User: The target is prostamide/prostaglandin F synthase from Salmo salar.

Target sequence: MAKIELKPVGTNLLKSVSGESVELQSLWRDKPVVLFFLRRFGCQVCRWTAAEISKLEPDLTAHGIALVGIGPEETGLKEFKEGGFFKGDLYIDEKKQCYKDLGFKRYTALSVVPAALGKKIREVTTKAKAQGIQGNFTGDLLQSGGMLIVAKGGEKVLLHFVQDSPGDYVPLEDISKALDISANVQAGERPQCNDDVCTR

Starting binder: SQSEEDLEFLLAVARFVLAIADIIDREAEEAGGGEGDRKRALARKFRRAAREAVLHHARTPMSKEQIVAFLEDFLNQ

Here is the predicted structure of the unmutated complex.
Amino acid sequence: MAKIELKPVGTNLLKSVSGESVELQSLWRDKPVVLFFLRRFGCQVCRWTAAEISKLEPDLTAHGIALVGIGPEETGLKEFKEGGFFKGDLYIDEKKQCYKDLGFKRYTALSVVPAALGKKIREVTTKAKAQGIQGNFTGDLLQSGGMLIVAKGGEKVLLHFVQDSPGDYVPLEDISKALDISANVQAGERPQCNDDVCTR
Amino acid sequence: SQSEEDLEFLLAVARFVLAIADIIDREAEEAGGGEGDRKRALARKFRRAAREAVLHHARTPMSKEQIVAFLEDFLNQ
């Protein structure tokens, strides 16, 4: 994986949900940040992944760490917010420049079909369906995503994850390890969601 | 049942392939010229792939793995 230089990518402009432009680097000025780059707001797998990452939100807040989601276009943003899939702040990289700079590839039409129908993504969609999480095919179906975790002030990249396939995601323990924190991802109700069933 | 799940998967995959064809057509319009013509031909191939997968499944039901292989084979011809 190529080494990421934060200064160039940090100057890229994002649009907030209120329409304001902010630089990506402003998100790590005062605290470490977990940046989840979605493929599409309508993507079932992205919605499931967003909900999984959000289980860490209490621990992230307790440690002074920001949680942020970034989408490549505004399509589906309203429905994504209304669905409650993500606990962090949301931004749009309209030019997809952060996506390009961070190495989140864009599939070709021929390459996306086997990638999107693979066994890994089908396993995740099964979990999402069991949890009542639905998706749709709006937006740029060819865009991939990933994750970037940055130390306060941009001093260090703690994690740079580039999806190899649409079903790939960073396990919660890897996020915790990158941040050097202990997290109680199962706090609260004990039965947890297994692959196909969630019980209270 | 398993056969209902496979049909549901097929229909979802067909819709996905058709949505990709629509993206290809939009890109073809933006490109224009010979590149546009090549993209429109590809979009037609995607639409045929979706149709043929549904027709094939109706005659010979496929597993999810067979559906994926069918589409990959069709699209790579």

Reply: All structures and effects of changes discussed here are computed predictions, not measurements.

User: Binder F9 touches target R122, E27 pairs with target R106, and F16 sits among target V112, V113, A116, F137 and L141. Is this binder improved by F9E, F16W and E27M?

Reply: It appears not; predicted binding worsens greatly. No reliable bound arrangement emerges. Tryptophan may overfill the hydrophobic patch, though any of the changes could contribute.

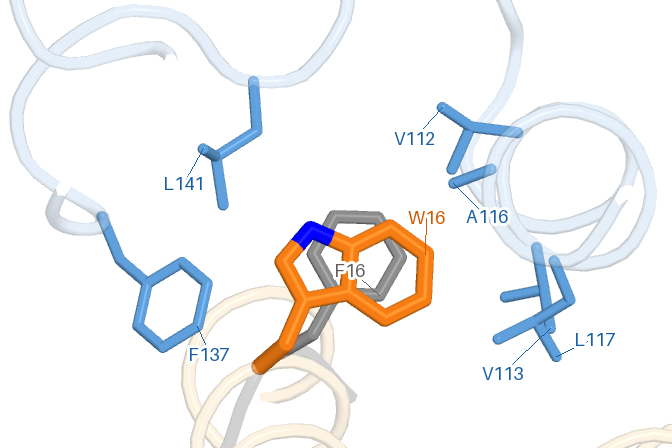
F16W beside target V112, V113, F137 and L141, with the old side chain gray, the new one orange and target residues blue. Only one of the repeated predictions is pictured each time, with dashes for its possible hydrogen bonds; the description keeps to bonds found in a majority of the models.

User: Binder E8 forms a salt bridge with target K129, and A19 grazes target F137 and L141. Can I order E8W with A19M without worrying about losing binding?

Reply: No, predicted binding drops sharply. W8 rests on K129 without pairing charges, and M19 presses against F137 and L141. Binder F16 loses target L141 and E27 loses target R106, suggesting that the added bulk shifts the helix.

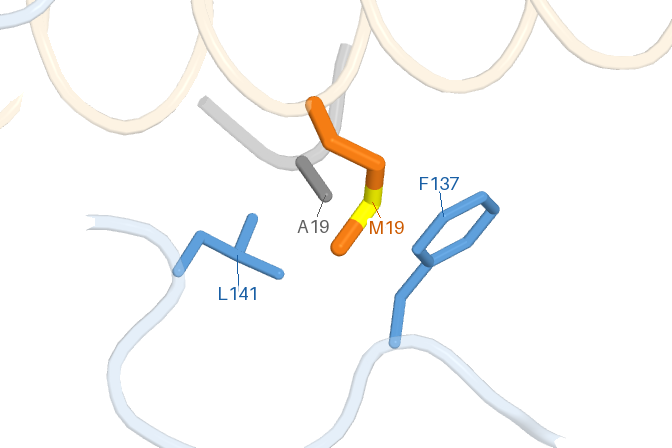
A19M beside target F137 and L141.

User: Binder F16 occupies the hydrophobic patch, F46 touches target A109, L110 and V113, and E65 pairs with target R122. Say whether combining F16L, F46Y and E65W hurts or helps.

Reply: It is predicted to hurt badly, leaving the binder's placement uncertain. Leucine may underfill the patch, and tryptophan cannot form a salt bridge, but their effects are not separated.

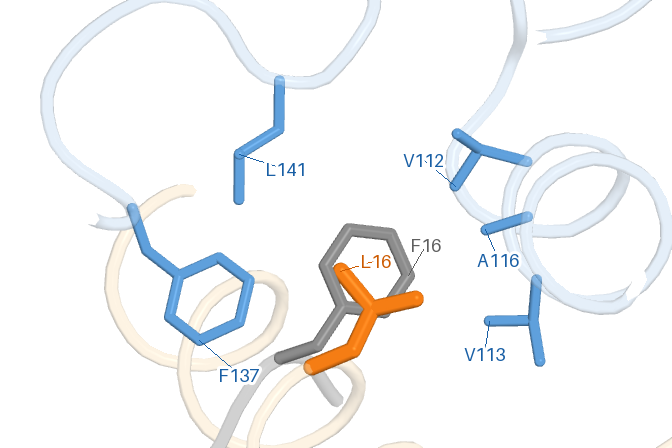
F16L beside target V112, V113, A116, F137 and L141.

User: Binder V68 touches target L117, E72 grazes target P114, and L75 meets target V113. Would the V68M, E72Y, L75Y variant bind less well than the running best?

Reply: Yes, much less well, by prediction. M68 keeps L117, Y72 finds no stable partner, and Y75 touches target L110 and P114, hydrogen bonding to the L110 backbone. Binder F16, E27 and F46 each lose a partner, so the larger residues may tilt the binder.

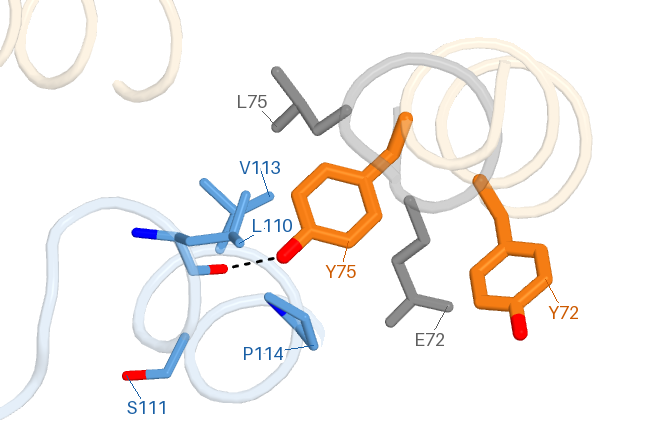
L75Y and E72Y beside target L110, S111, V113 and P114.

User: Binder F9 lies against target R122, and V13 against target L117. Is F9D with V13Y expected to be affinity-enhancing or affinity-reducing?

Reply: It is expected to be neither, so the start remains the running best. D9 leaves R122, while Y13 keeps L117. Binder F16 gains L117 as F46 and L75 lose target V113, perhaps an even trade.

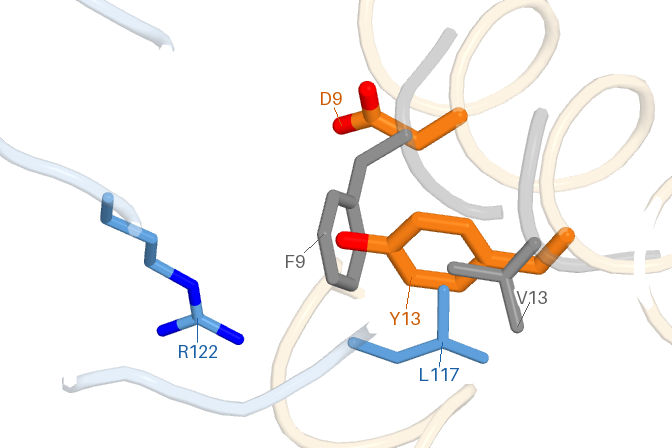
V13Y and F9D beside target L117 and R122.

User: Binder A12 just reaches target F137, and E65 pairs with target R122. How would A12T with E65D change engagement?

Reply: It strengthens predicted engagement, making this the running best. T12 packs against F137, and D65 forms salt bridges with target K119 and R122. Fuller coverage of the aromatic ring may help, though neither change is tested alone.

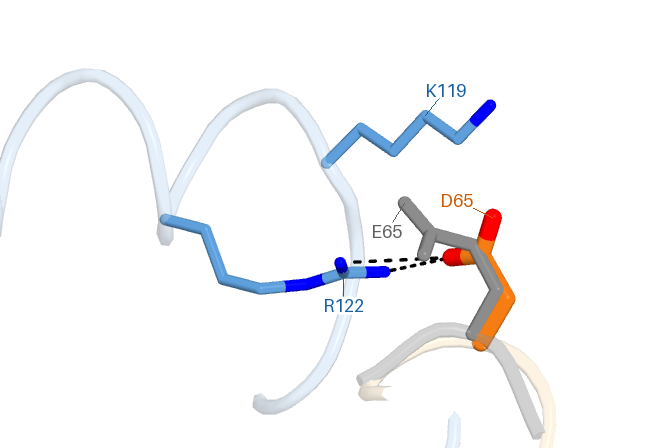
E65D beside target K119 and R122.

User: Binder E8 pairs with target K129, and F9 touches target R122. Is this binder improved by E8Q and F9Y?

Reply: It appears not; predicted binding hardly moves. Q8 loses K129, while Y9 hydrogen bonds to R122 and the backbone of target L117. These bonds may offset the lost salt bridge. Neither change is kept.

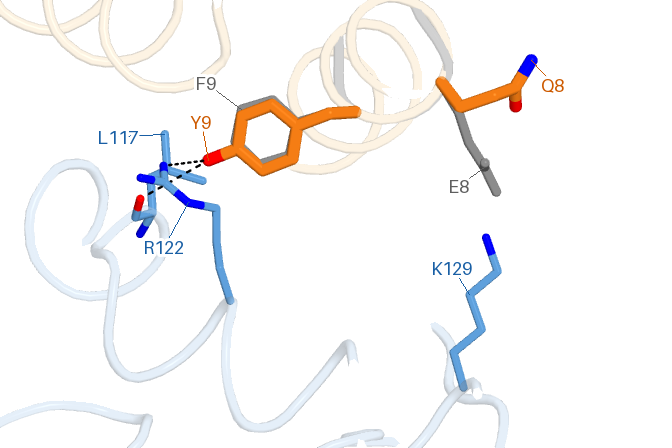
F9Y and E8Q beside target L117, R122 and K129.

User: Binder T12 touches target F137, I20 meets target A109, V112 and L141, and I23 also meets L141. Can I order T12V, I20L and I23Q without worrying about losing binding?

Reply: Yes, binding is predicted to improve, and this becomes the running best. V12 keeps F137, and L20 keeps V112 and L141. Q23 lies against target D140 and L142, hydrogen bonding to D140 and the L141 backbone. An amide plausibly suits this loop's polar groups, although the credit belongs to the set.

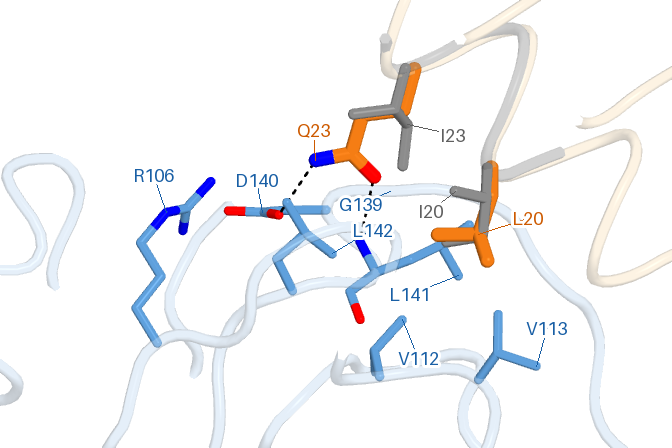
I20L and I23Q beside target V112, D140, L141 and L142.

User: Binder V12 contacts target F137, and F46 contacts target A109 and L110. Say whether V12I with F46H hurts or helps.

Reply: Neither, by prediction, so the running best stands. I12 still covers F137. H46 gives up L110 but hydrogen bonds to the A109 backbone, which may compensate.

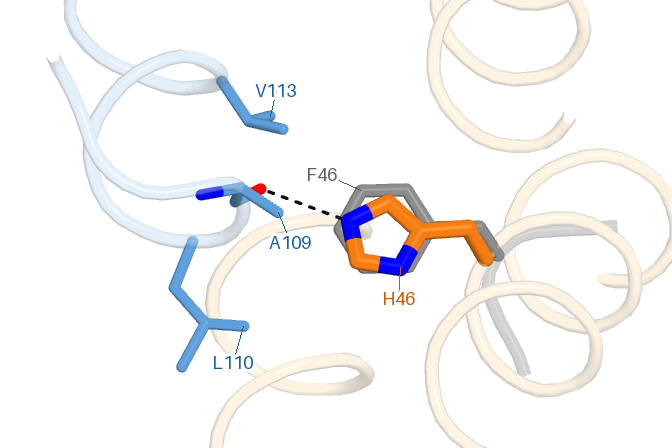
F46H beside target A109, L110 and V113.

User: Binder V13 touches target L117, and E72 now rests on target P114. Would the V13S, E72V variant bind less well than the running best?

Reply: No, it is predicted to bind better, and both changes carry forward. Each position keeps its partner, while binder F9 and F16 gain L117 and F16 regains target V113. Valine may suit the nonpolar proline ring better than glutamate, and a small serine may let neighbors approach.

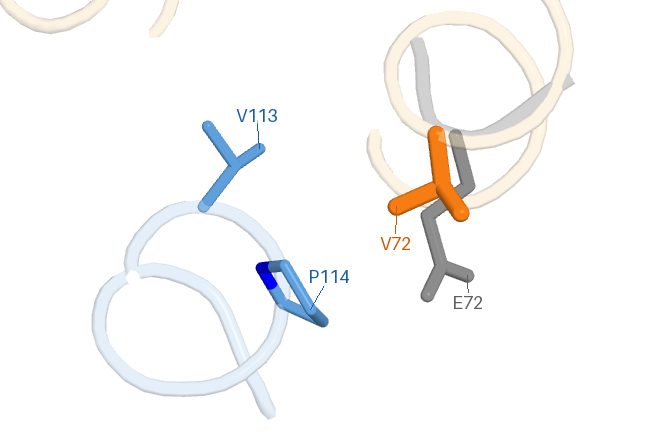
E72V beside target V113 and P114.

User: Binder S13 touches target L117, R15 touches target F137, and Q66 has no stable partner. Are S13A, R15Q and Q66E together expected to enhance or reduce affinity?

Reply: They are expected to do neither, and are not kept. A13 and Q15 retain the same partners, suggesting that neither the serine hydroxyl nor the arginine charge is essential.

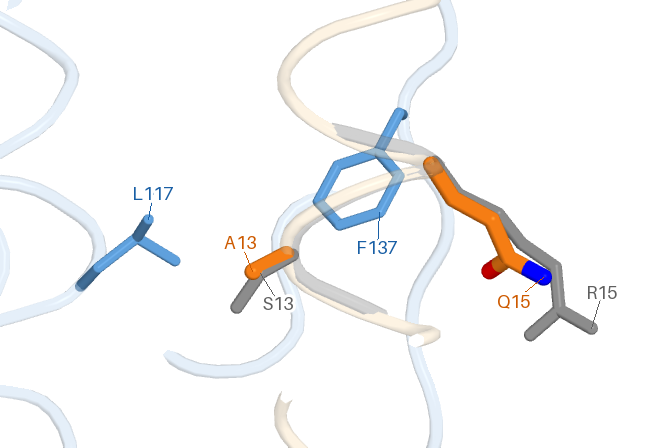
S13A and R15Q beside target L117 and F137.

User: Binder S1 and R59 make no lasting target contact, while D65 pairs with target K119 and R122. How would S1G, R59N and D65E change engagement?

Reply: They leave predicted engagement about unchanged, and the running best stays. E65 pairs only with R122, so the K119 salt bridge seems dispensable.

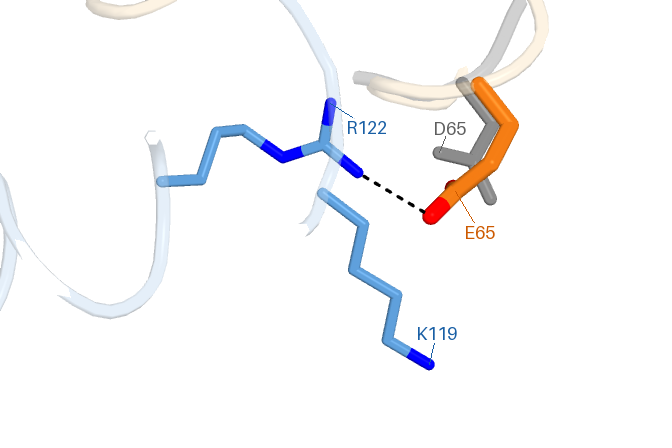
D65E beside target K119 and R122.

User: Binder F46 touches target A109 and L110, K64 touches target R122, and L75 touches target V113. Is this binder improved by F46W, K64E and L75W?

Reply: It appears not; predicted binding worsens. E64 gains a salt bridge with R122, W46 hydrogen bonds to the A109 backbone, and both tryptophans meet L110. However, binder L20 loses target L141 and Q23 loses target L142, so the large rings may lever the binder off that loop.

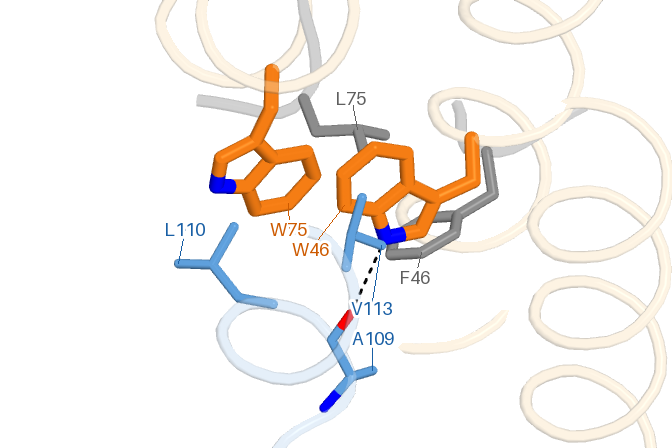
F46W and L75W beside target A109, L110 and V113.

User: Binder Q66 and A69 have no consistent target partners. Can I order Q66E with A69D without worrying about losing binding?

Reply: Yes, predicted binding holds steady, probably because neither new residue engages the target. The running best is unchanged.

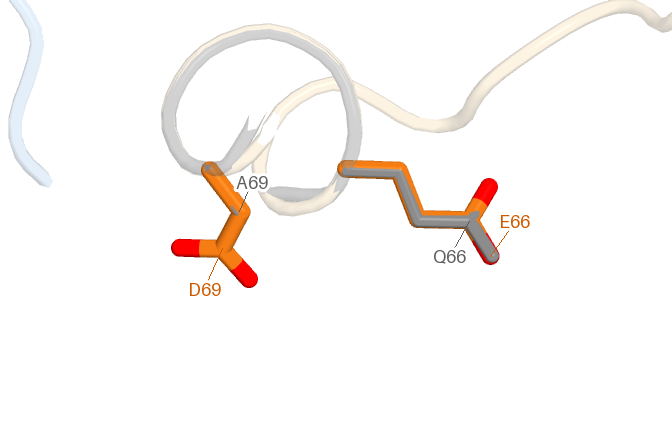
Q66E and A69D, with no target residue near enough to draw.

User: Binder L20 touches target V112 and L141, F46 touches target A109 and L110, and V72 touches target P114. Would the L20Y, F46M, V72W variant bind less well than the running best?

Reply: Yes, far less well, by prediction. Y20 adds target A109 and L142, and W72 adds L110, but M46 disengages. Binder V12, F16 and Q23 lose packing against target F137, V113 and D140, respectively. The new rings may displace better-fitting neighbors.

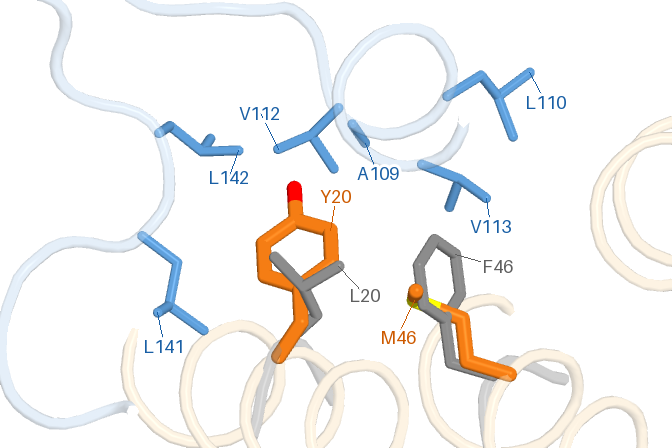
L20Y and F46M beside target A109, L110, V112, L141 and L142.

User: Binder E4 lacks a stable partner, and E27 pairs with target R106. Is E4H with E27Y expected to be affinity-enhancing or affinity-reducing?

Reply: It is expected to be neither, and is not kept. H4 stays unengaged. Y27 hydrogen bonds to R106, perhaps replacing the salt bridge adequately, and touches target L142, which binder Q23 releases.

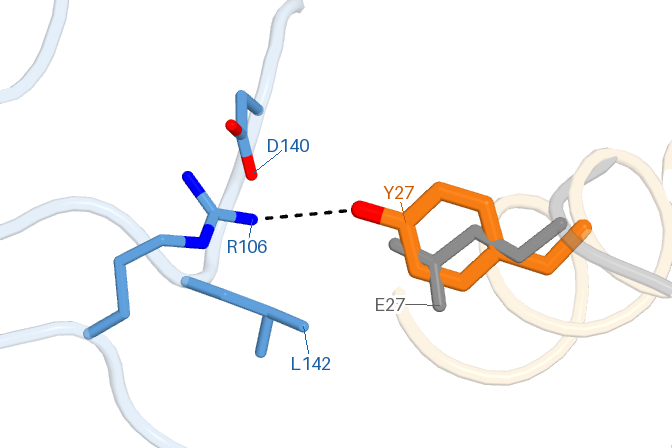
E27Y beside target R106, D140 and L142.

User: Which design is best overall, and what does this target want?

Reply: The best carries A12V, V13S, I20L, I23Q, E65D and E72V, and is predicted to bind far better than the start, with a confidently modelled interface.

Best binder: SQSEEDLEFLLVSARFVLALADQIDREAEEAGGGEGDRKRALARKFRRAAREAVLHHARTPMSKDQIVAFLVDFLNQ

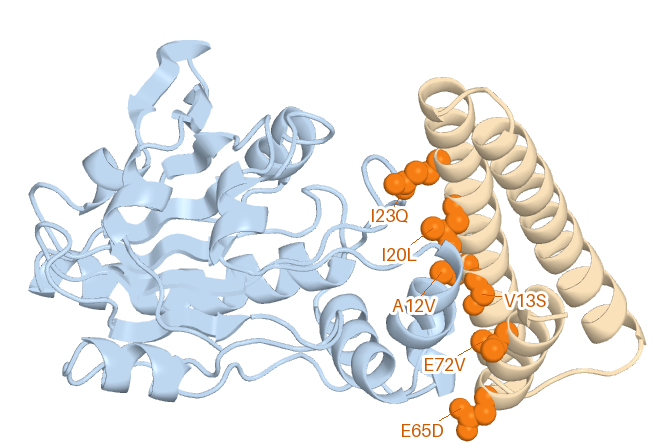
The final complex, with the target pale blue, the binder pale orange and side chains that differ from the start as orange spheres.

The predictions favor a hydrophobic center, with binder F16 against target V112, V113, A116, L117, F137 and L141. Around it, they favor moderately sized nonpolar side chains: valine or isoleucine at 12 on target F137, L20 on target V112 and L141, V68 on target L117, V72 on target P114 and L75 on target V113. Serine or alanine suits position 13, and phenylalanine or histidine suits 46.

At the rim, they favor polar partners: Q23 for target D140 and the L141 backbone, an acid at 65 for target R122, and glutamate or tyrosine at 27 for target R106.

They disfavor the variants that replace F16 or add bulk at 19, 20, 72 or 75, even where new contacts form. Because every variant combines changes, these preferences for single positions remain inferences.